The target is prefoldin subunit 5 (PFD5) from Arabidopsis thaliana: MASSSSRGEMEKMGIDQLKALKEQADLEVNLLQDSLNNIRTATVRLDAAAAALNDLSLRPQGKKMLVPLTASLYVPGTLDEADKVLVDIGTGYFIEKTMDDGKDYCQRKINLLKSNFDQLFEVAAKKKSVADEAGMVLQAKVKQLTAATTS

The starting binder is an antibody Fv: VH: EVQLVESGGGLVRPGRSLRLSCTVSGFTFGDYTMSWVRQAPGKGLEWISYIRSNAYAYNTEYAASVKGRFTISRDDSKNIAYLQMNSLKTEDTAVYYCARDRGEDMLWEDYFDLWGQGTTVTVSS VL: DIQMTQSPSSLSASVGDRVTITCRTSQGISSALAWYQQKPGKAPKLLIYDASELESGVPSRFSGSGSGTVFTLTISSLQPEDFAAYYCQQFLSYPYTFGQGTRLEIK

This is the structural model for those sequences.
Amino acid sequence: MASSSSRGEMEKMGIDQLKALKEQADLEVNLLQDSLNNIRTATVRLDAAAAALNDLSLRPQGKKMLVPLTASLYVPGTLDEADKVLVDIGTGYFIEKTMDDGKDYCQRKINLLKSNFDQLFEVAAKKKSVADEAGMVLQAKVKQLTAATTS
Amino acid sequence: EVQLVESGGGLVRPGRSLRLSCTVSGFTFGDYTMSWVRQAPGKGLEWISYIRSNAYAYNTEYAASVKGRFTISRDDSKNIAYLQMNSLKTEDTAVYYCARDRGEDMLWEDYFDLWGQGTTVTVSS
Amino acid sequence: DIQMTQSPSSLSASVGDRVTITCRTSQGISSALAWYQQKPGKAPKLLIYDASELESGVPSRFSGSGSGTVFTLTISSLQPEDFAAYYCQQFLSYPYTFGQGTRLEIK
């Protein structure tokens, strides 16, 4: 959100400076909106992984769990340790975790994603406010210039 | 080959300004979040600021101790990160390290897997 | 801010000893904790991330454990090059905070 002193600085700017300011702010808002959508998608995937781990931990030990549950979560084959999973750590390697450790991992990553979402959302809102204010000041300046030349 | 090299430290009086640079080589600088971390003489480590990559509109955050006085920035075309330090105080005396955050996609795990050698800033009357 | 408290603040040990350093946090951070080693006059070096994951190139005698609010760094058989300062760091949320450090000295 631009302060009143920020608005005053915009009104002192030339038309070319305001246009550049608006174009840059618009570009940054678009980048941040894309990043926010990616964070939302990753959060949904990790929520699904956490739910799958919870369902898996409620089942009796057995040899029948042989499926990748999500892109980030795999269950070791038909082992006698149904309380362990393989977790994608984002480097092309997987590590073995207990079911409880896997749930904690998912929850930590979900918490990071939510925190990152909130931070970026606030930044995007401020950038959008700058873009909108620059647009209004620019429009007013162009309007004044046009009126002066036609009068 | 992979390195971070800080520069720009020195002796300054309180109230003055100084700009630190962190020159990066050996990895794709534009993909990473970069941080500054400082260490006062005989003291522990204090995170100061980060700057995210272009994909996140170069979003920045600051520790409360420096907010409003310090500005982090980067020039991806030159592989340089900067820390502009204004209104310096004696408590800003420290070794300043630039550090690469382990940044991947949208999971900003802000631990530091690569550090520079540090540059010393002394703020003294 | 999340406060990080290490214990002990200093420790004397001999080569071959098993040593343990503890980091306590003022609120739960799940496993968002890293450990660093710093030798005099040098930059910190990452040892452990995600509380228990060993960084590439770090000797296997280093290990980390814990979650929530209590974490430990263990060196199973101390070597001469391990005498240094050690710091924990939370990376759950900014401002990212470090423990005050633990100095490990030769006995």
């Amino acid at each position: 959100m631009a302060s009143s002193s920020s608005r005053g600085e915009m009104e002192k700017m030339g038309i070319d400076q305001l246009k550049a300011l608006k174009e840059q702010a618009d570009l940054e808002v678009n980048l941040l909106q894309d990043s926010l959508n990616n964070i939302r998608t990753a959060t949904v995937r990790l929520d699904a992984a956490a739910a799958a781990l919870n369902d898996l931990s409620l089942r009796p030990q057995g040899k029948k769990m042989l499926v990748p549950l999500t892109a980030s979560l795999y269950v070791p084959g038909t082992l006698d340790e149904a309380d362990k999973v393989l977790v994608d750590i984002g480097t092309g390697y997987f590590i073995e975790k207990t079911m409880d450790d896997g749930k904690d991992y998912c929850q930590r990553k979900i918490n990071l994603l939510k925190s990152n979402f909130d931070q970026l959302f606030e930044v995007a809102a401020k950038k959008k406010s700058v873009a909108d204010e620059a647009g209004m000041v620019l429009q007013a300046k162009v309007k004044q210039l046009t009126a002066a030349t036609t009068s | 080959e992979v390195q971070l090299v800080e520069s720009g430290g020195g002796l300054v009086r309180p109230g003055r300004s100084l700009r630190l640079s962190c020159t990066v080589s050996g990895f794709t600088f534009g993909d990473y979040t970069m941080s500054w971390v400082r260490q006062a003489p005989g003291k522990g480590l204090e995170w100061i600021s980060y700057i995210r990559s272009n994909a996140y509109a170069y979003n920045t955050e600051y520790a409360a101790s420096v907010k409003g006085r310090f500005t982090i920035s980067r020039d991806d075309s030159k592989n340089i990160a900067y820390l502009q330090m204004n209104s310096l105080k004696t408590e800003d005396t420290a070794v300043y390290y630039c550090a690469r955050d382990r940044g991947e996609d949208m999971l900003w795990e802000d631990y530091f897997d690569l550090w520079g050698q540090g540059t010393t800033v002394t703020v003294s009357s | 801010d999340i406060q990080m408290t290490q214990s002990p603040s200093s420790l004397s040990a001999s080569v071959g000893d098993r040593v343990t350093i503890t980091c306590r946090t003022s609120q739960g951070i799940s496993s968002a904790l890293a450990w660093y080693q710093q030798k005099p006059g040098k930059a910190p070096k990452l040892l452990i991330y995600d509380a228990s994951e060993l960084e590439s190139g770090v000797p296997s005698r280093f290990s980390g454990s814990g979650s929530g609010t209590v974490f430990t760094l263990t060196i199973s058989s101390l070597q001469p090059e391990d005498f240094a300062a050690y710091y924990c760091q939370q990376f759950l949320s900014y401002p990212y905070t470090f423990g005050q450090g633990t100095r490990l000295e030769i006995k």

The site is mostly helical, with hydrophobic residues such as Ile39, Leu113 and Leu120, polar Asn116 and Gln119, and basic Arg108 and Lys109. At the start, CDR-H2 lies against Leu32, Ser35 and Leu120, CDR-H3 reaches Ile39, Asn116 and the basic pair, and VL gathers around Arg108. Binder residues always carry a VH or VL label here, and unlabelled residues are the target's. Numbering runs sequentially along each chain. Every structure and binding outcome below is computed rather than measured.

Round 1 makes VH N54M and VL A32H, and the binder is predicted to grip about as tightly as the start does. VH Asn54 only grazes Leu31, whereas methionine rests against Glu28 and Leu32. VL His32 keeps the Arg108 contact and adds Asp104. However, the pose shifts and VH Tyr56 leaves Ser35 and Leu120, so gains and losses may cancel. The start remains the running best.

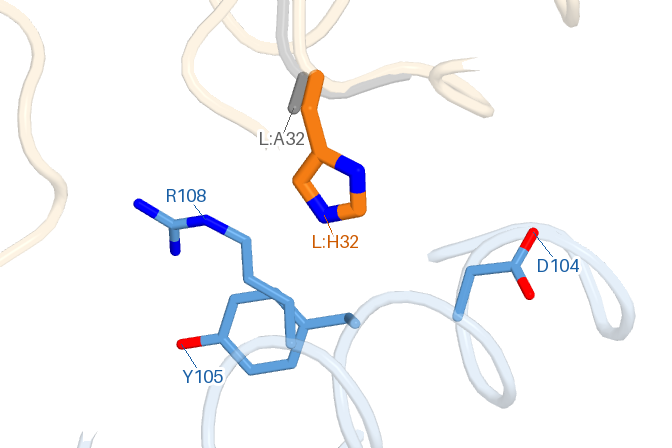
VL A32H is shown with Asp104, Tyr105 and Arg108, the old side chain gray, the new one orange and target residues blue. Dashes in these pictures mark polar contacts in a single prediction; the text counts only contacts that most of the models share.

Round 2 pairs VH N54K with VH M106I, and the modelled grip is tighter than before. VH Lys54 still just brushes Leu31. VH Ile106 keeps methionine's contacts with Asn38 and Ile39 and its backbone hydrogen bond to Asn116, while trading Ala42 for Leu113. A branched hydrophobic side chain may suit this patch, though neither mutation is tested alone. Both carry forward.

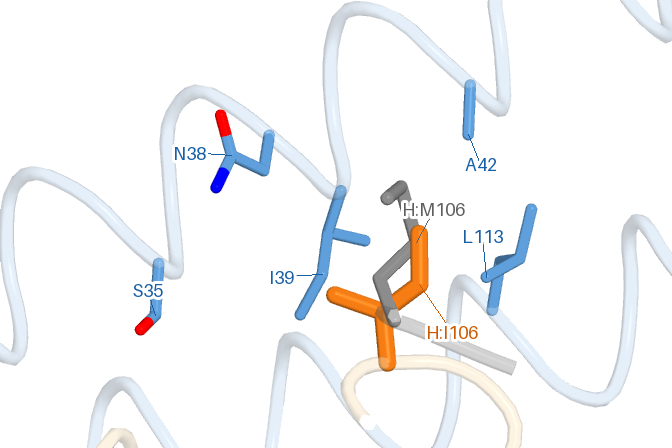
VH M106I is shown with Ser35, Asn38, Ile39, Ala42 and Leu113.

With VH I106R in round 3, predicted affinity decreases. Isoleucine's packing and backbone hydrogen bond disappear, and the binder adopts a different pose in which arginine merely skims Asp118. A charged group is probably hard to accommodate beside Ile39 and Leu113. The running best stands.

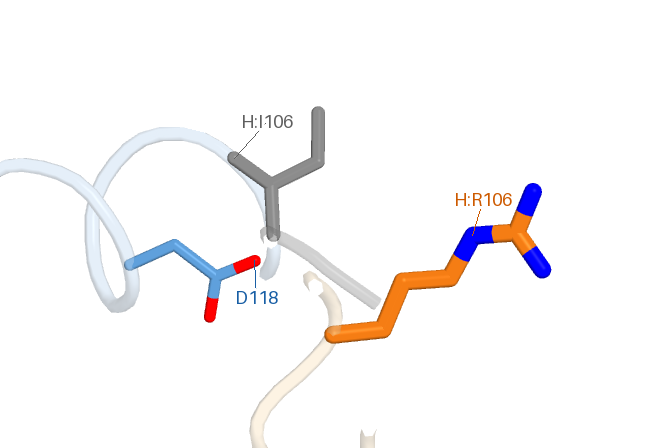
VH I106R is shown with Asp118, the old binder overlaid on the new pose.

Round 4 enters VH I106K, and the computed effect is unfavorable for binding. The pose again changes, and lysine finds no lasting partner to replace isoleucine's. Together with arginine, this suggests that long, positive side chains fit poorly here. VH Ile106 stays.

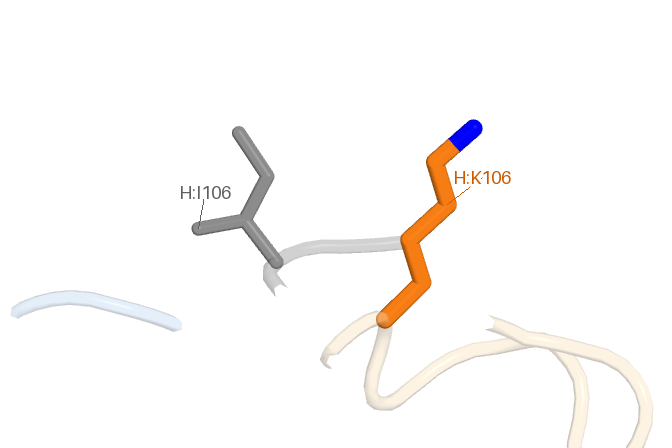
VH I106K is shown, with no target residue close enough to draw.

The round 5 variant, VH I106G with VH W108M, is expected to bind about as strongly as the running best. Glycine gives up isoleucine's contacts. VH Met108 retains the backbone hydrogen bond to Asn116 but loses tryptophan's packing against Asn116 and Gln119. In the shifted pose, VH Leu107 reaches Ile39 and VH Arg52 engages Asn116 and Leu120, which may compensate. Neither mutation is kept.

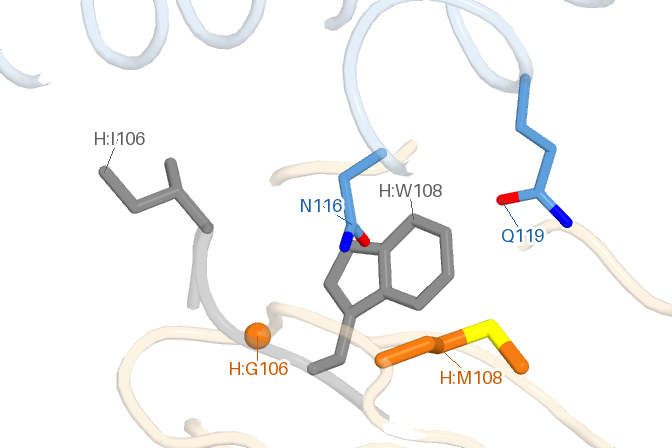
VH I106G and VH W108M are shown with Asn116 and Gln119.

In round 6, the predicted effect of VH L107I on binding is neutral. Either isomer sits against Leu113. Nearby, VH Trp108 picks up Ile39 while VH Ile106 lets go of Ile39 and Leu113, so the packing seems merely redistributed. The running best is unchanged.

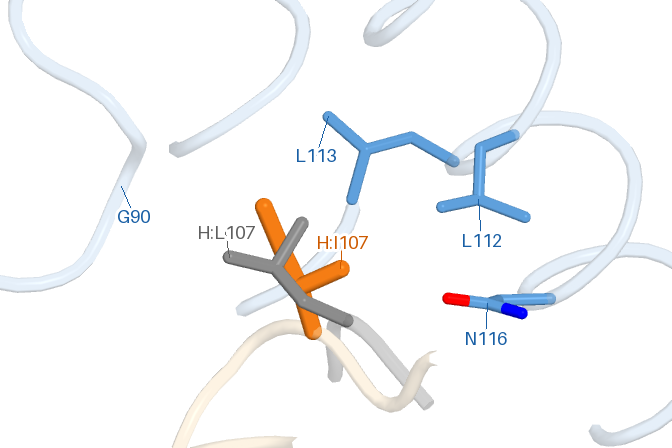
VH L107I is shown with Gly90, Leu112, Leu113 and Asn116.

Once VH E109M is made in round 7, the binder is predicted to grip far more loosely than the running best. VH Glu109 forms a salt bridge with Lys109 and leans on Leu112; with methionine, no reliable pose emerges. Methionine offers packing surface but no charge, so the lost ion pair is a likely cause. Glutamate stays.

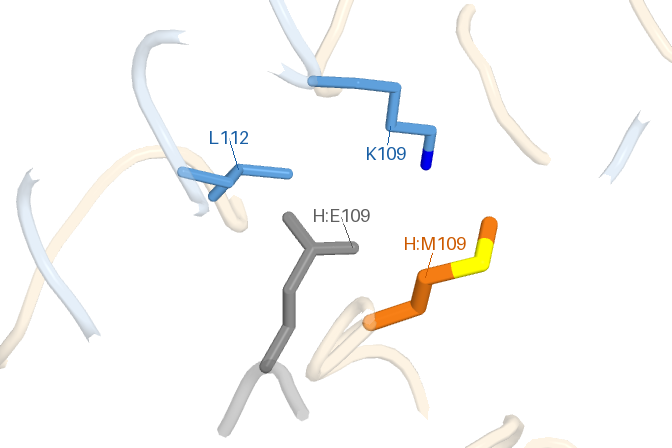
VH E109M is shown with Lys109 and Leu112.

Round 8 combines VH N59I and VH L107F, and the computed grip is tighter than before. VH Ile59 adds Gln119 to asparagine's contact with Val123. Where leucine meets Leu113, VH Phe107 also reaches Leu46 and Lys109, and its backbone hydrogen-bonds to Asn116. The broad ring plausibly covers more hydrophobic surface, and the shifted pose gives VH Glu109 a salt bridge with Arg108. Credit belongs to the pair, which joins the running best.

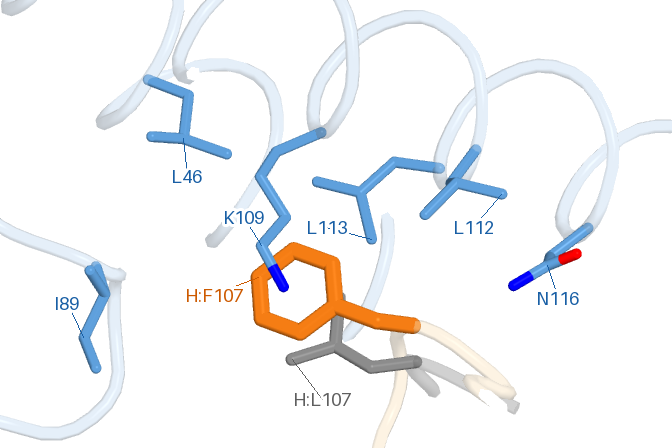
VH L107F is shown with Leu46, Ile89, Lys109, Leu112, Leu113 and Asn116.

With VH Y56V, VH W108Y and VL S30Q in round 9, predicted affinity falls steeply. VH Val56 keeps Leu120 but loses Ser35, and VL Gln30 hardly reaches Asp104 and Arg108, to which serine hydrogen-bonds. VH Tyr108 preserves the Asn116 packing and adds hydrogen bonds to Asn116 and Gln119. New hydrogen bonds thus need not improve a design, although the blame cannot be assigned to one mutation. All are dropped.

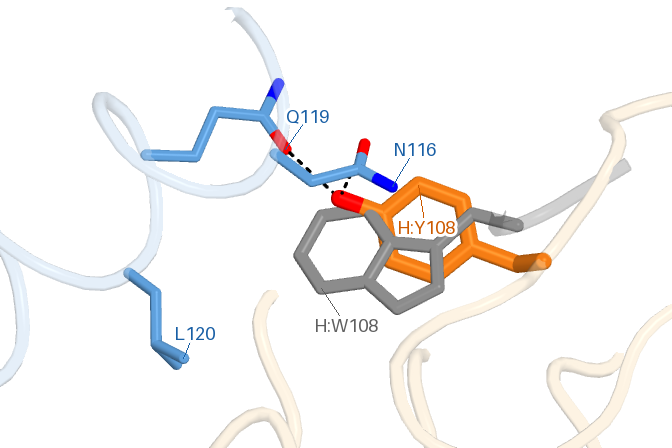
VH W108Y is shown with Asn116, Gln119 and Leu120.

Round 10 enters VH A57G, VL D50E and VL E53I, with a modelled effect favorable for binding. Glycine loosens alanine's contact with Leu32 and Val123. VL Glu50, a carbon longer than aspartate, keeps the Arg108 salt bridge and also lies against Tyr105. VL Glu53 scarcely meets Ile95, whereas isoleucine nestles against Ile89 and Ile95, apparently a better match for these nonpolar neighbours. All three carry forward, their separate contributions unknown.

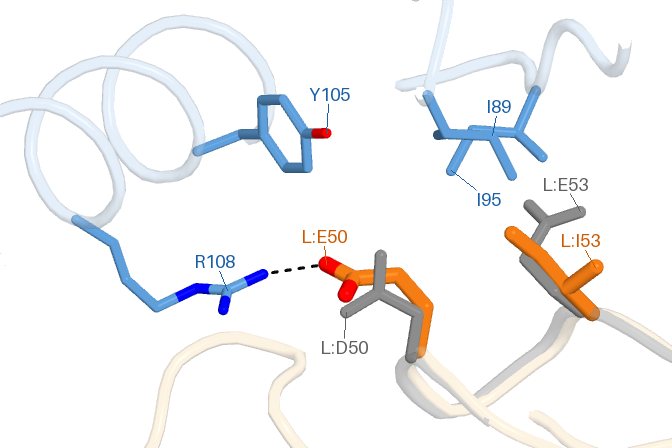
VL D50E and VL E53I are shown with Ile89, Ile95, Tyr105 and Arg108.

The round 11 variant, VH A55F with VL S30N, is expected to bind much less strongly. Beforehand, VH Ala55 touches Leu31 and hydrogen-bonds through its backbone to Ser35, while VL Ser30 bonds to Asp104 and Arg108. Larger side chains may crowd either spot, but the variant has no dependable pose to show this. The running best stands.

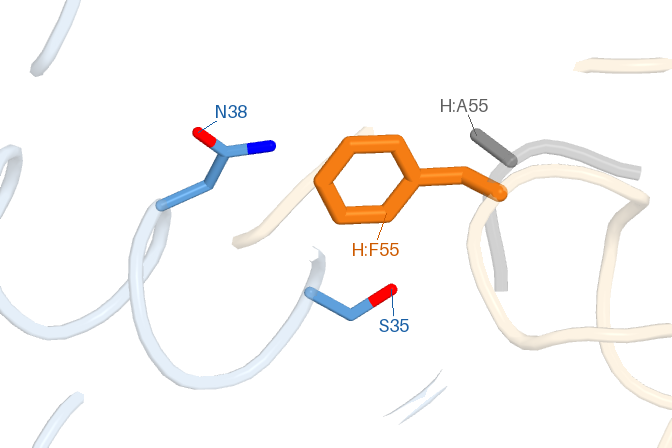
VH A55F is shown with Ser35 and Asn38, the old binder overlaid on the new pose.

In round 12, the predicted effect of VH K54F with VL A32K is negative. VH Phe54 adds Leu32 to lysine's contacts with Glu28 and Leu31. VL Lys32 meets Tyr105 instead of alanine's partner Arg108, whose like charge may repel it. The pose also shifts, taking VH Ile59 off Leu120 and Val123. Either mutation could be responsible, and neither is kept.

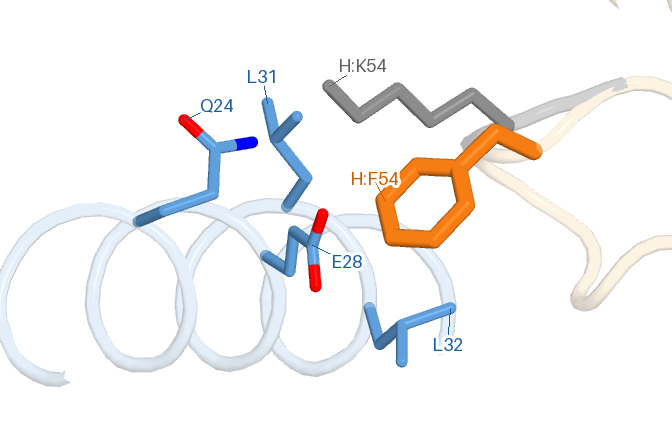
VH K54F is shown with Gln24, Glu28, Leu31 and Leu32.

Once round 13 makes VH K54T and VL E50I, the binder is expected to grip far more loosely than the running best. It cannot be placed reliably, so new contacts are unknown. Isoleucine cannot replace the salt bridge from VL Glu50 to Arg108, and threonine may be too short to cover Glu28 and Leu31 as lysine does. Both mutations are discarded.

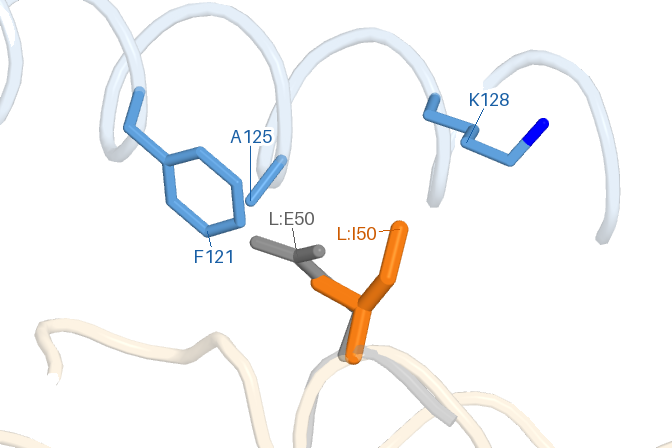
VL E50I is shown with Phe121, Ala125 and Lys128, the old binder overlaid on the new pose.

Round 14 brings VH G57M, VL E50D and VL I53E, and the computed grip is much looser than before. VH Met57 presses against Glu28, Leu32 and Val123, where glycine makes little contact, but VH Lys54 and VH Ala55 lose their packing as the pose shifts. VL Asp50 holds Arg108 without reaching Tyr105. VL Glu53 gives up Ile89 and Ile95 and sits near the like charge of Glu81. Crowding and repulsion may both contribute, and none of these mutations is kept.

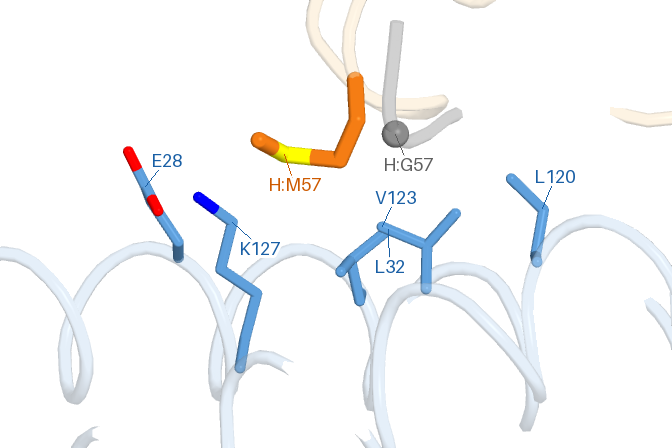
VH G57M is shown with Glu28, Leu32, Leu120, Val123 and Lys127.

The overall best is the round 10 design, predicted to bind far better than the start. It carries VH N54K, A57G, N59I, M106I and L107F, with VL D50E and E53I: VH: EVQLVESGGGLVRPGRSLRLSCTVSGFTFGDYTMSWVRQAPGKGLEWISYIRSKAYGYITEYAASVKGRFTISRDDSKNIAYLQMNSLKTEDTAVYYCARDRGEDIFWEDYFDLWGQGTTVTVSS VL: DIQMTQSPSSLSASVGDRVTITCRTSQGISSALAWYQQKPGKAPKLLIYEASILESGVPSRFSGSGSGTVFTLTISSLQPEDFAAYYCQQFLSYPYTFGQGTRLEIK

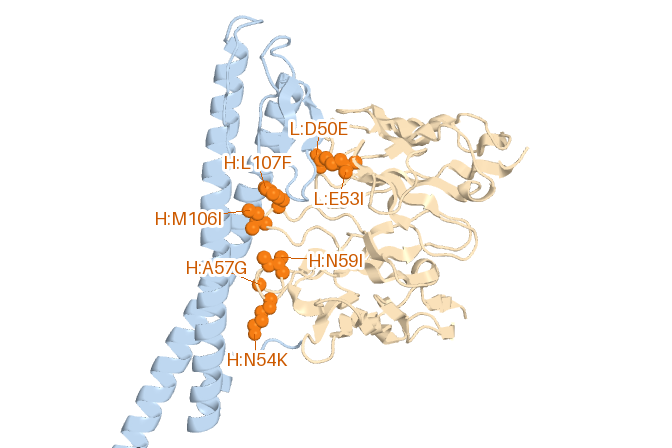
The final complex is shown with the target pale blue, the binder pale orange and side chains that differ from the start as orange spheres.

The predictions favor a binder that answers Arg108 and Lys109 with acidic side chains. The evidence is clearest for VH Glu109, while VL Glu50 is supported only by combined mutations. They also favor hydrophobic packing: VH Ile106 and VH Phe107 against Ile39, Leu46 and Leu113, VH Ile59 against Leu120 and Val123, and VL Ile53 against Ile89 and Ile95. These choices likewise arrive in combinations, and CDR-H3 tolerates some repacking around its backbone hydrogen bonding to Asn116.

More tentatively, the predictions prefer small residues at VH positions 55 and 57 and VL position 30, where serine bonds to Asp104 and Arg108. The changes they most clearly disfavor are placing a positive charge at VH position 106 and removing the negative charge at VH position 109.